Engineer: The target is UPF0235 protein GEV05_11515 from Betaproteobacteria.

Target sequence: MTPRHRSAQPLPVWAKARPDGAGLVLTLHVQPGARASGPAGRHGEALKLRIAAPATDNKANEALGAFLQRSLGVPRASIRIAHGRSSRHKVVEIAAEPQSVAARLNAWDRGETP

Starting binder: SDLERLKALVAQAVKAKSKAEKERIKREFKRIYKSASKETQKRMYRKLRASGLIEIYYEYADILN

Co-folded model of the target and the binder:
Amino acid sequence: MTPRHRSAQPLPVWAKARPDGAGLVLTLHVQPGARASGPAGRHGEALKLRIAAPATDNKANEALGAFLQRSLGVPRASIRIAHGRSSRHKVVEIAAEPQSVAARLNAWDRGETP
Amino acid sequence: SDLERLKALVAQAVKAKSKAEKERIKREFKRIYKSASKETQKRMYRKLRASGLIEIYYEYADILN
């Protein structure tokens, strides 16, 4: 049976297909210093994401990548912070088919933990 | 072409010295980008990414707004 458009899940507002069709883009508000990593609702039009790592840019960014790798099941090399490496407001590109992660992203948007 | 106009604005943005000049360039980039064809939008994204200037794309092409 060929999949139809109605079976495809929309992405949450903080997730968009990459313009070149080679993956997706997440808009995140990252809060380091948490006891556990995980989604924490929306922050404006971004997903708030707590990260269990010190506030230093290198450690928080590495932990963010590791969290996204584990929770979305994508290779670490597919994850790149494209904007805001030194800011809590980050844009992250992921080189993965958007529908392969859409259900998990929507669950996060609804407040469901991984 | 819209692509050449967008490329020229990026070159201006790299050289801009004042906040007002940067805001003018950003507004003009957004205007042209939004009205450009999908092919032009994709080509501009690819060019900025290949040139190491992807942060200009995310700042100017309204991805963050």

Analyst: All structures and outcomes here come from a prediction model rather than measurement, so real binding may differ.

Engineer: The first trial changes the binder from E to I at position 55 and L to F at position 64. What happens?

Analyst: It is a large predicted loss. In the starting design, our template, E55 in helix 4 rests against the target's H83, and L64 in the tail loop against its V91. The replacements remove a charge and add a bulky ring, but the variant cannot be placed reliably, so the cause is unclear.

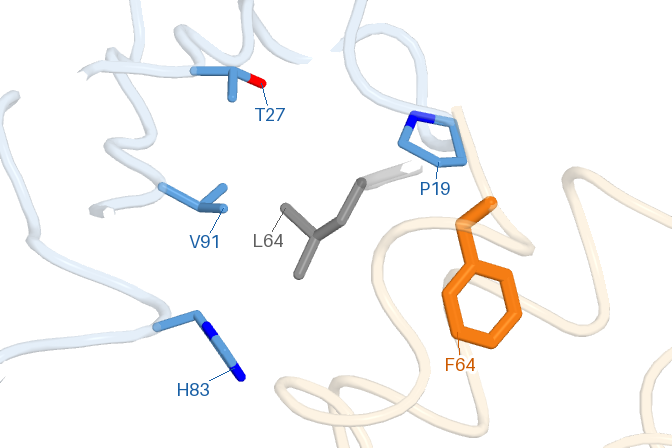
L to F at position 64, overlaid on the earlier pose near target T27, H83 and V91, with old side chains gray, new ones orange and target residues blue. Dashes in these pictures mark polar contacts in a single prediction; a bond that most other predictions lack is treated as absent in the text.

Engineer: What about Y to W at position 58 with L to M at position 64?

Analyst: That underperforms in silico. The binder's Y58, in helix 4, lies across target V25, A82, H83 and V91 and hydrogen-bonds to E93. Tryptophan is larger and lacks the hydroxyl, so it may fit poorly, though the pose is uncertain and M64 could contribute.

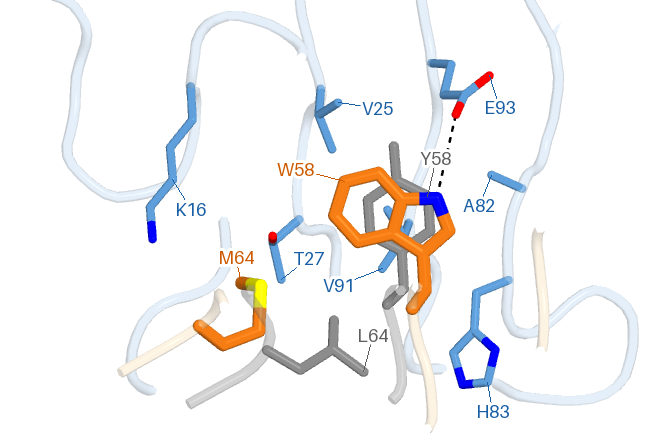
Y to W at position 58 and L to M at position 64, with target V25, A82, H83, V91 and E93.

Engineer: And I to T at position 54 with E to D at position 55?

Analyst: Predicted affinity increases, and this becomes the template. The old helix 4 residues simply leaned on target A82 and H83. T54 and D55 keep those contacts and add hydrogen bonds, T54 to the target's R80 and A82 backbone, D55 to its H83 and G84 backbone. Short polar side chains seem to suit this stretch of strand, although their separate contributions are unknown.

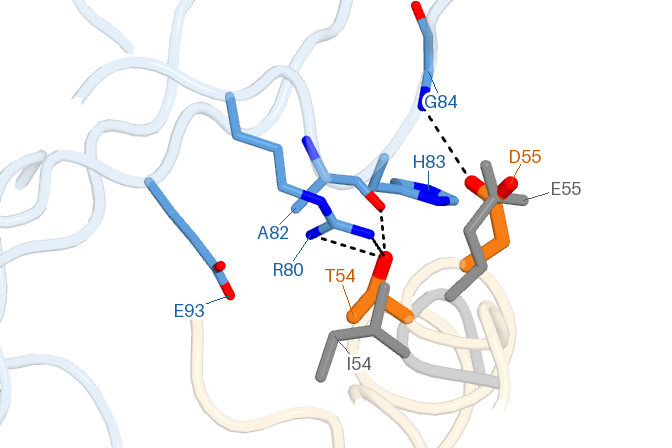
I to T at position 54 and E to D at position 55, beside target R80, A82, H83 and G84.

Engineer: Next is Y to F at position 57 with I to Y at position 63.

Analyst: The pair ranks better and is carried forward. F57 in helix 4 touches target P19 just as tyrosine did. In the tail, I63 offered only a backbone hydrogen bond to target K16. Y63 retains it, lies against K16 and P19, and hydrogen-bonds to the A17 backbone, while binder L64 now reaches target V25. The broader tail contact is a plausible reason, though F57 may also help.

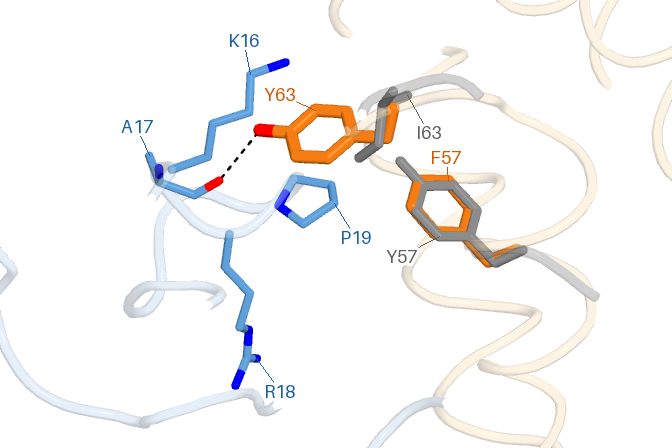
Y to F at position 57 and I to Y at position 63, near target K16, A17 and P19.

Engineer: How about K to E at position 42, Y to D at position 63 and L to V at position 64?

Analyst: These are predicted to weaken binding greatly, and the binder shifts. Its position 42, in helix 3, only grazes target P19 either way. The smaller D63 and V64 lose their steady hold on the target's K16, P19, V25 and V91, suggesting that the tail serves as an anchor.

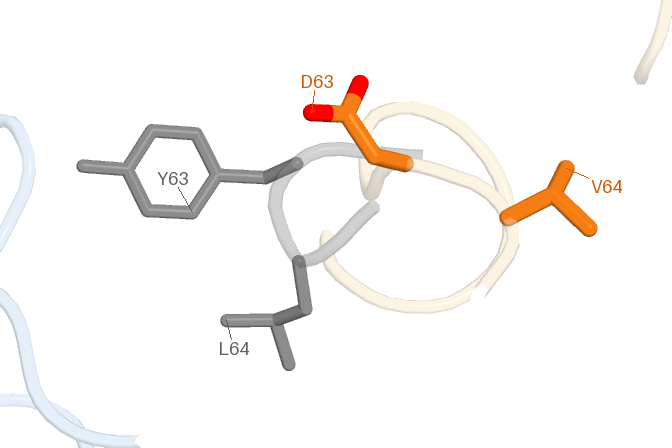
Y to D at position 63 and L to V at position 64, with the old binder overlaid on the new pose and no target residue near enough to draw.

Engineer: Take Y to I at position 45, R to N at position 49 and Y to L at position 58.

Analyst: The design ranks far worse. In helix 3, binder Y45 hydrogen-bonds to target R18 and E93, and R49 forms a salt bridge with E93. Y58 bonds to that glutamate too. Stripping its partners together may explain the result, but there is no dependable pose to check.

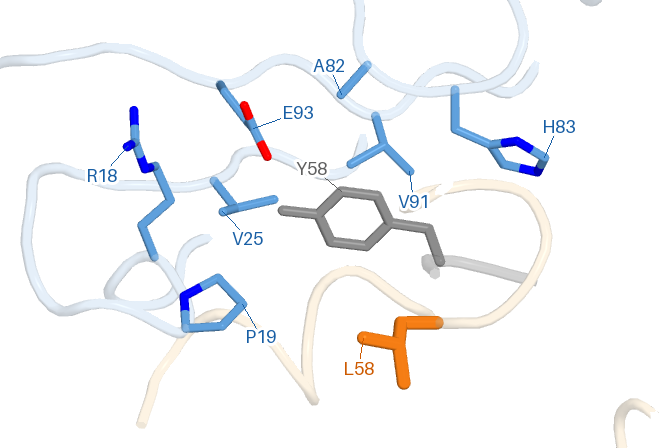
Y to L at position 58, overlaid on the earlier pose near target V25, A82, V91 and E93.

Engineer: What of S to A at position 35 with L to P at position 64?

Analyst: The prediction is essentially unchanged, and the template stays. Binder position 35, in helix 2, has no lasting target contact either way. P64 trades leucine's contacts with target V25 and V91 for one with K16, apparently an even exchange.

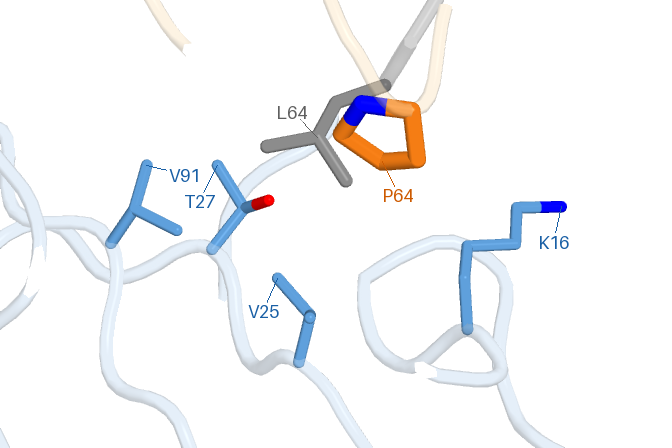
L to P at position 64, with target K16, V25 and V91.

Engineer: Suppose we make R to G at position 49, E to Q at position 59 and Y to V at position 63.

Analyst: Predicted affinity decreases sharply. Q59 in helix 4 sits closer against target H83, but G49 gives up the salt bridge to E93, and V63 lets go of K16, A17 and P19. Binder T54 and D55 also lose their bonds to target A82. Several parts of the interface loosen together, so no single replacement can be blamed.

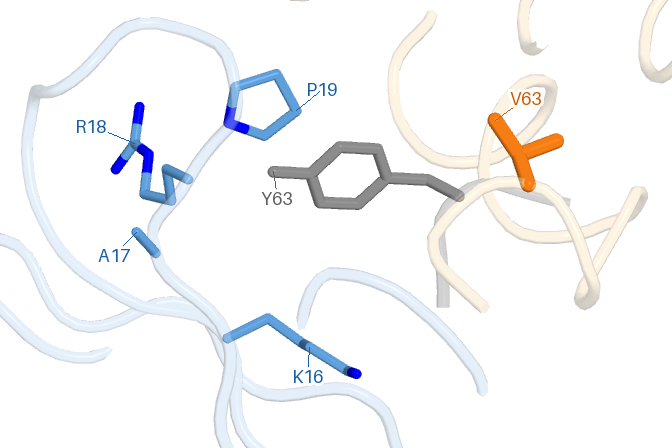
Y to V at position 63, near target K16, A17 and P19.

Engineer: And R to P at position 49, Y to F at position 63 and L to I at position 64?

Analyst: This underperforms badly in silico. Proline cannot form the salt bridge to target E93 and may distort helix 3, while F63 lacks the hydroxyl that could bond to the target's A17 backbone. These are inferences, since the model cannot settle where the variant sits.

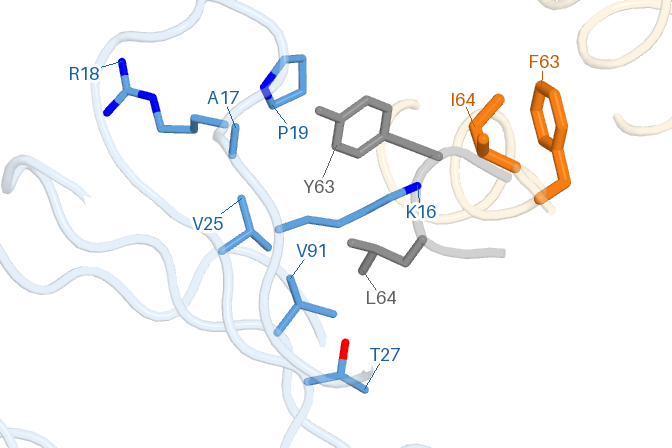
Y to F at position 63 and L to I at position 64, overlaid on the earlier pose near target K16, A17, V25 and V91.

Engineer: What does D to E at position 55 do alongside F to Q at position 57?

Analyst: It brings a large predicted loss. The longer glutamate may overshoot aspartate's hydrogen bonds to target H83 and G84, and glutamine removes the ring that rested on target P19. The placement is too doubtful to separate these ideas.

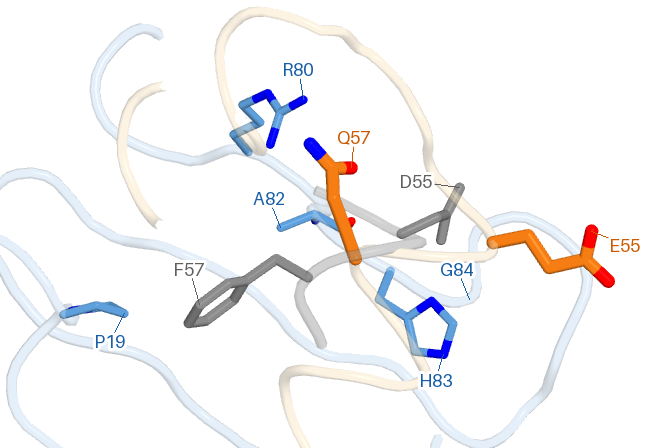
D to E at position 55 and F to Q at position 57, overlaid on the earlier pose near target P19, H83 and G84.

Engineer: Consider R to H at position 49 with D to T at position 55.

Analyst: They rank much worse, with no trustworthy pose. Histidine is shorter than arginine and mostly neutral, a poorer partner for target E93. The branched, uncharged threonine may not reproduce aspartate's bonds to target H83 and G84.

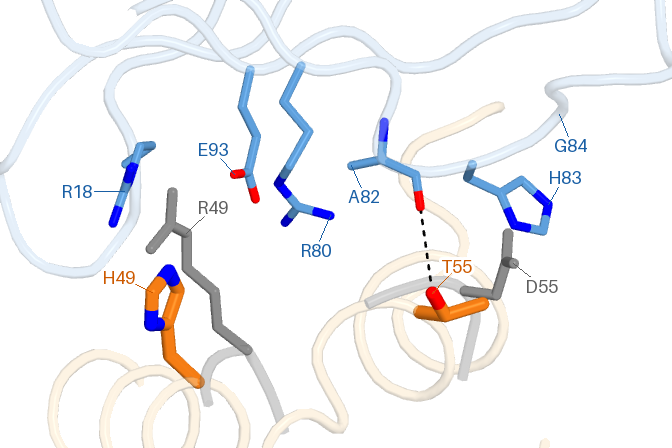
R to H at position 49 and D to T at position 55, with target R18, H83, G84 and E93.

Engineer: How do M to I at position 44, Y to L at position 60 and L to P at position 64 fare?

Analyst: They are predicted to strengthen binding and form the new template. Binder positions 44 and 60, in helices 3 and 4, make no consistent target contact before or after. P64 leaves target V25 and V91 for T27 and E45, and its backbone hydrogen-bonds to K16. Binder Y63 moves off target A17 and P19 to lie against K16 and V25, and D55 gains a backbone bond to target H83. Proline brought no gain when paired with A35, so I44 or L60 may help indirectly, perhaps by repositioning the tail.

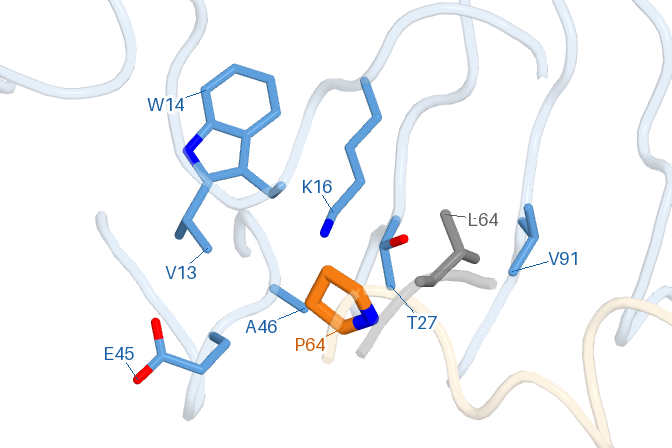
L to P at position 64, with target K16, T27, E45 and V91.

Engineer: Now T to P at position 54, Y to I at position 63 and P to L at position 64?

Analyst: Predicted affinity decreases steeply. I63 reaches target P19 and L64 touches K16, V25 and V91, but proline's backbone bond to K16 goes. P54 loses threonine's bonds to target R80 and A82, and neighbouring D55 loses its backbone bonds. The new nonpolar contacts apparently cannot compensate.

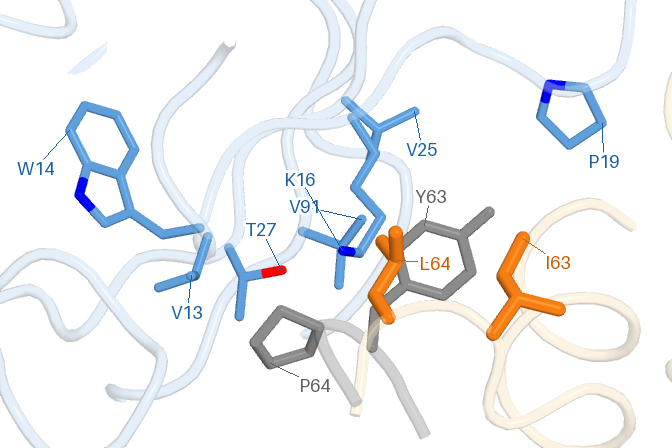
Y to I at position 63 and P to L at position 64, near target K16, P19, V25 and V91.

Engineer: What about Y to F at position 33, T to V at position 54 and Y to L at position 63?

Analyst: That is a heavy predicted loss. Binder Y33 in helix 2 only brushed target P19, and F33 has no lasting contact. V54 has threonine's shape without its hydroxyl and loses the bonds to target R80 and A82. L63 slips off target K16 and V25, and binder P64 loses its bond to K16. Both regions probably contribute.

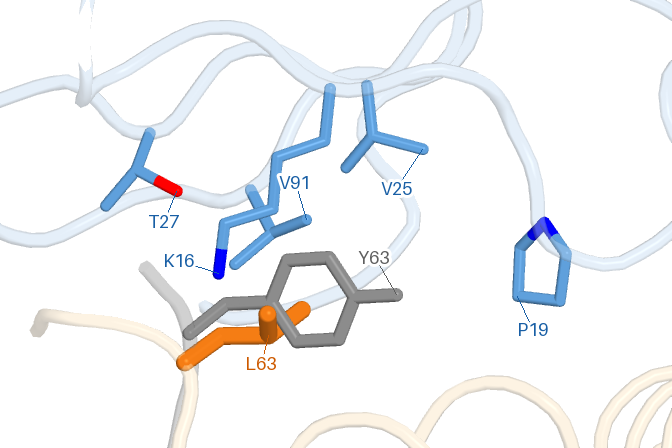
Y to L at position 63, with target K16, V25 and V91.

Engineer: And R to E at position 49 with D to S at position 55?

Analyst: The ranking is about level, so the template stays. Binder R49 paired with target E93 but sat near the positive R18 and R80. E49 pairs with R18 but sits near the negative D20, so either charge meets both attraction and repulsion. S55 keeps hydrogen bonding to target H83, though the bonds to A82 and G84 go, as does T54's bond to A82.

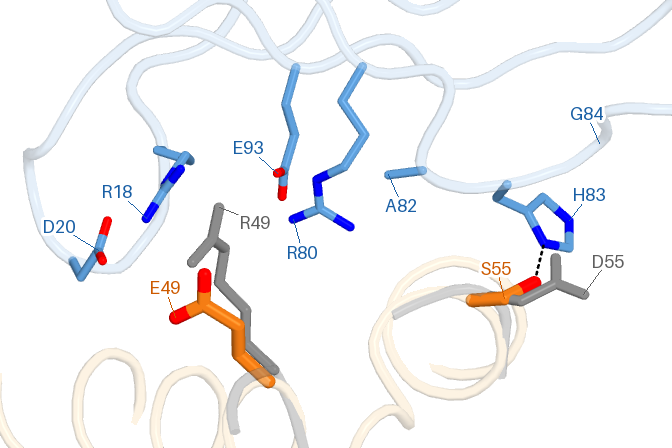
R to E at position 49 and D to S at position 55, with target R18, D20, H83 and E93.

Engineer: Take T to V at position 54, D to S at position 55 and E to R at position 59.

Analyst: This underperforms the template in silico. R59 touches target H83 as glutamate did, and S55 again keeps only its H83 contacts. V54 loses the hydrogen bonds to target R80 and A82. Since serine was tolerated alongside E49, the missing threonine hydroxyl is a likely cause, though R59 is not ruled out.

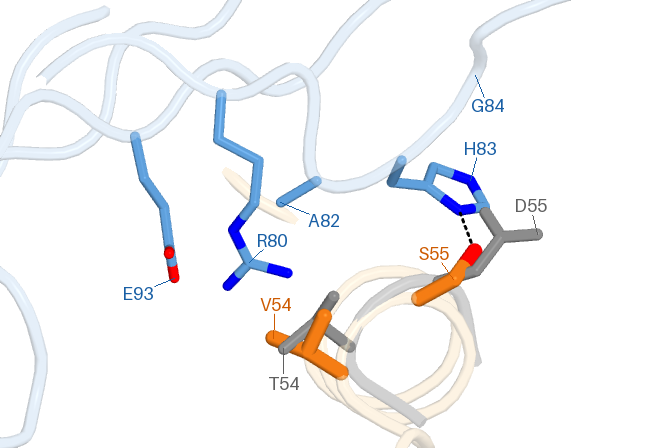
T to V at position 54 and D to S at position 55, beside target R80, A82 and H83.

Engineer: What happens with Y to F at both positions 45 and 58?

Analyst: The variant ranks far worse and has no reliable placement. Only the hydroxyls are removed, which points to the tyrosines' hydrogen bonds with target E93, and Y45's with R18. Whether one tyrosine matters more is unresolved.

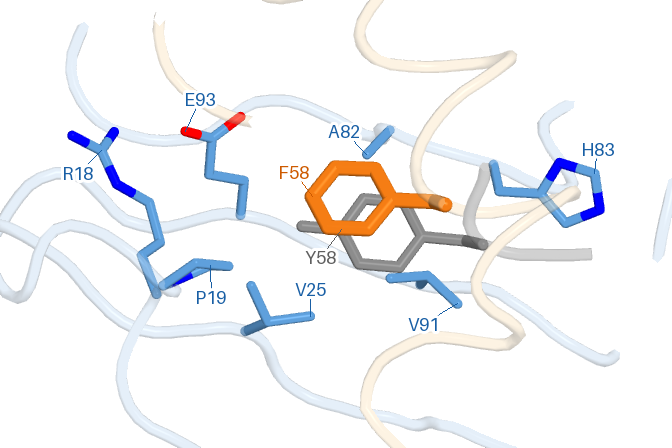
Y to F at position 58, with target V25, A82, V91 and E93.

Engineer: And D to N at position 55 with P to I at position 64?

Analyst: These are predicted to weaken binding substantially. The neutral N55 still touches target H83 but makes none of aspartate's hydrogen bonds. I64 abandons target K16, T27 and E45 for H83, which binder Y58 no longer touches. Either replacement could drive the rearrangement.

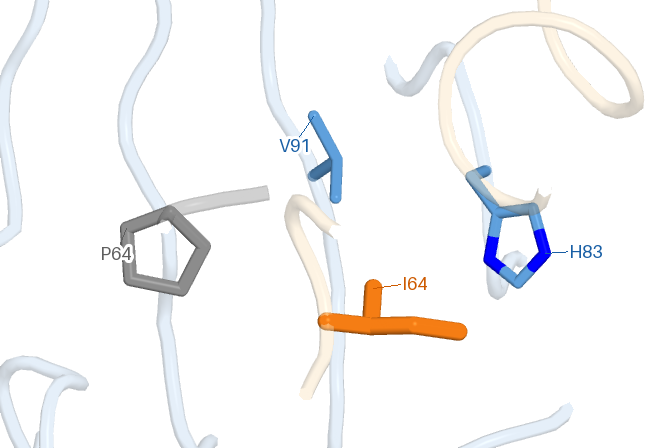
P to I at position 64 near target H83 and V91, with the old binder overlaid on the new pose.

Engineer: Which design is best overall?

Analyst: The template from trial 12, carrying I44, T54, D55, F57, L60, Y63 and P64. It ranks far better than the start, with a confidently predicted interface.

Final binder: SDLERLKALVAQAVKAKSKAEKERIKREFKRIYKSASKETQKRIYRKLRASGLTDIFYELADYPN

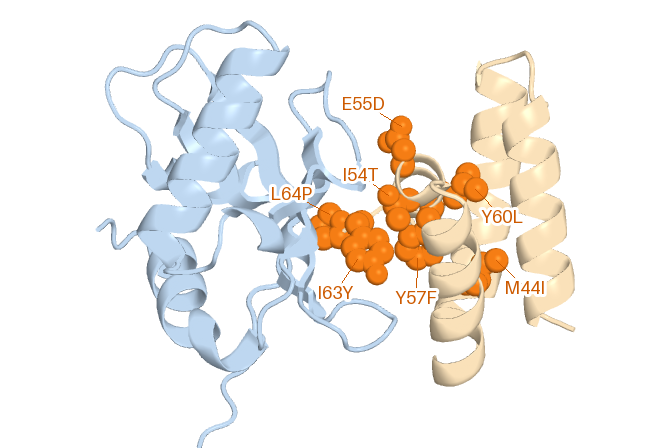
The final complex, with the target pale blue, the binder pale orange and side chains changed from the start as orange spheres.

Engineer: What does this target want from a binder?

Analyst: The predictions favor tyrosines at binder positions 45 and 58, with hydroxyls reaching target E93 and rings covering the P19 loop and the strand surface around V25 and V91. They favor short polar side chains along the target's R80 to G84: threonine at binder position 54 and aspartate at 55, where serine is tolerated in one combination. Position 49 suits a charged residue, either arginine or, alongside S55, glutamate. The binder's F57 supplies a ring against target P19, and its tail does best with Y63 and P64 holding target K16, in combination with I44 and L60.

The predictions argue against removing both hydroxyls at binder positions 45 and 58, nonpolar residues at 54, uncharged ones at 49 and smaller ones at 63. Every replacement came with others, so these preferences are inferences from combinations.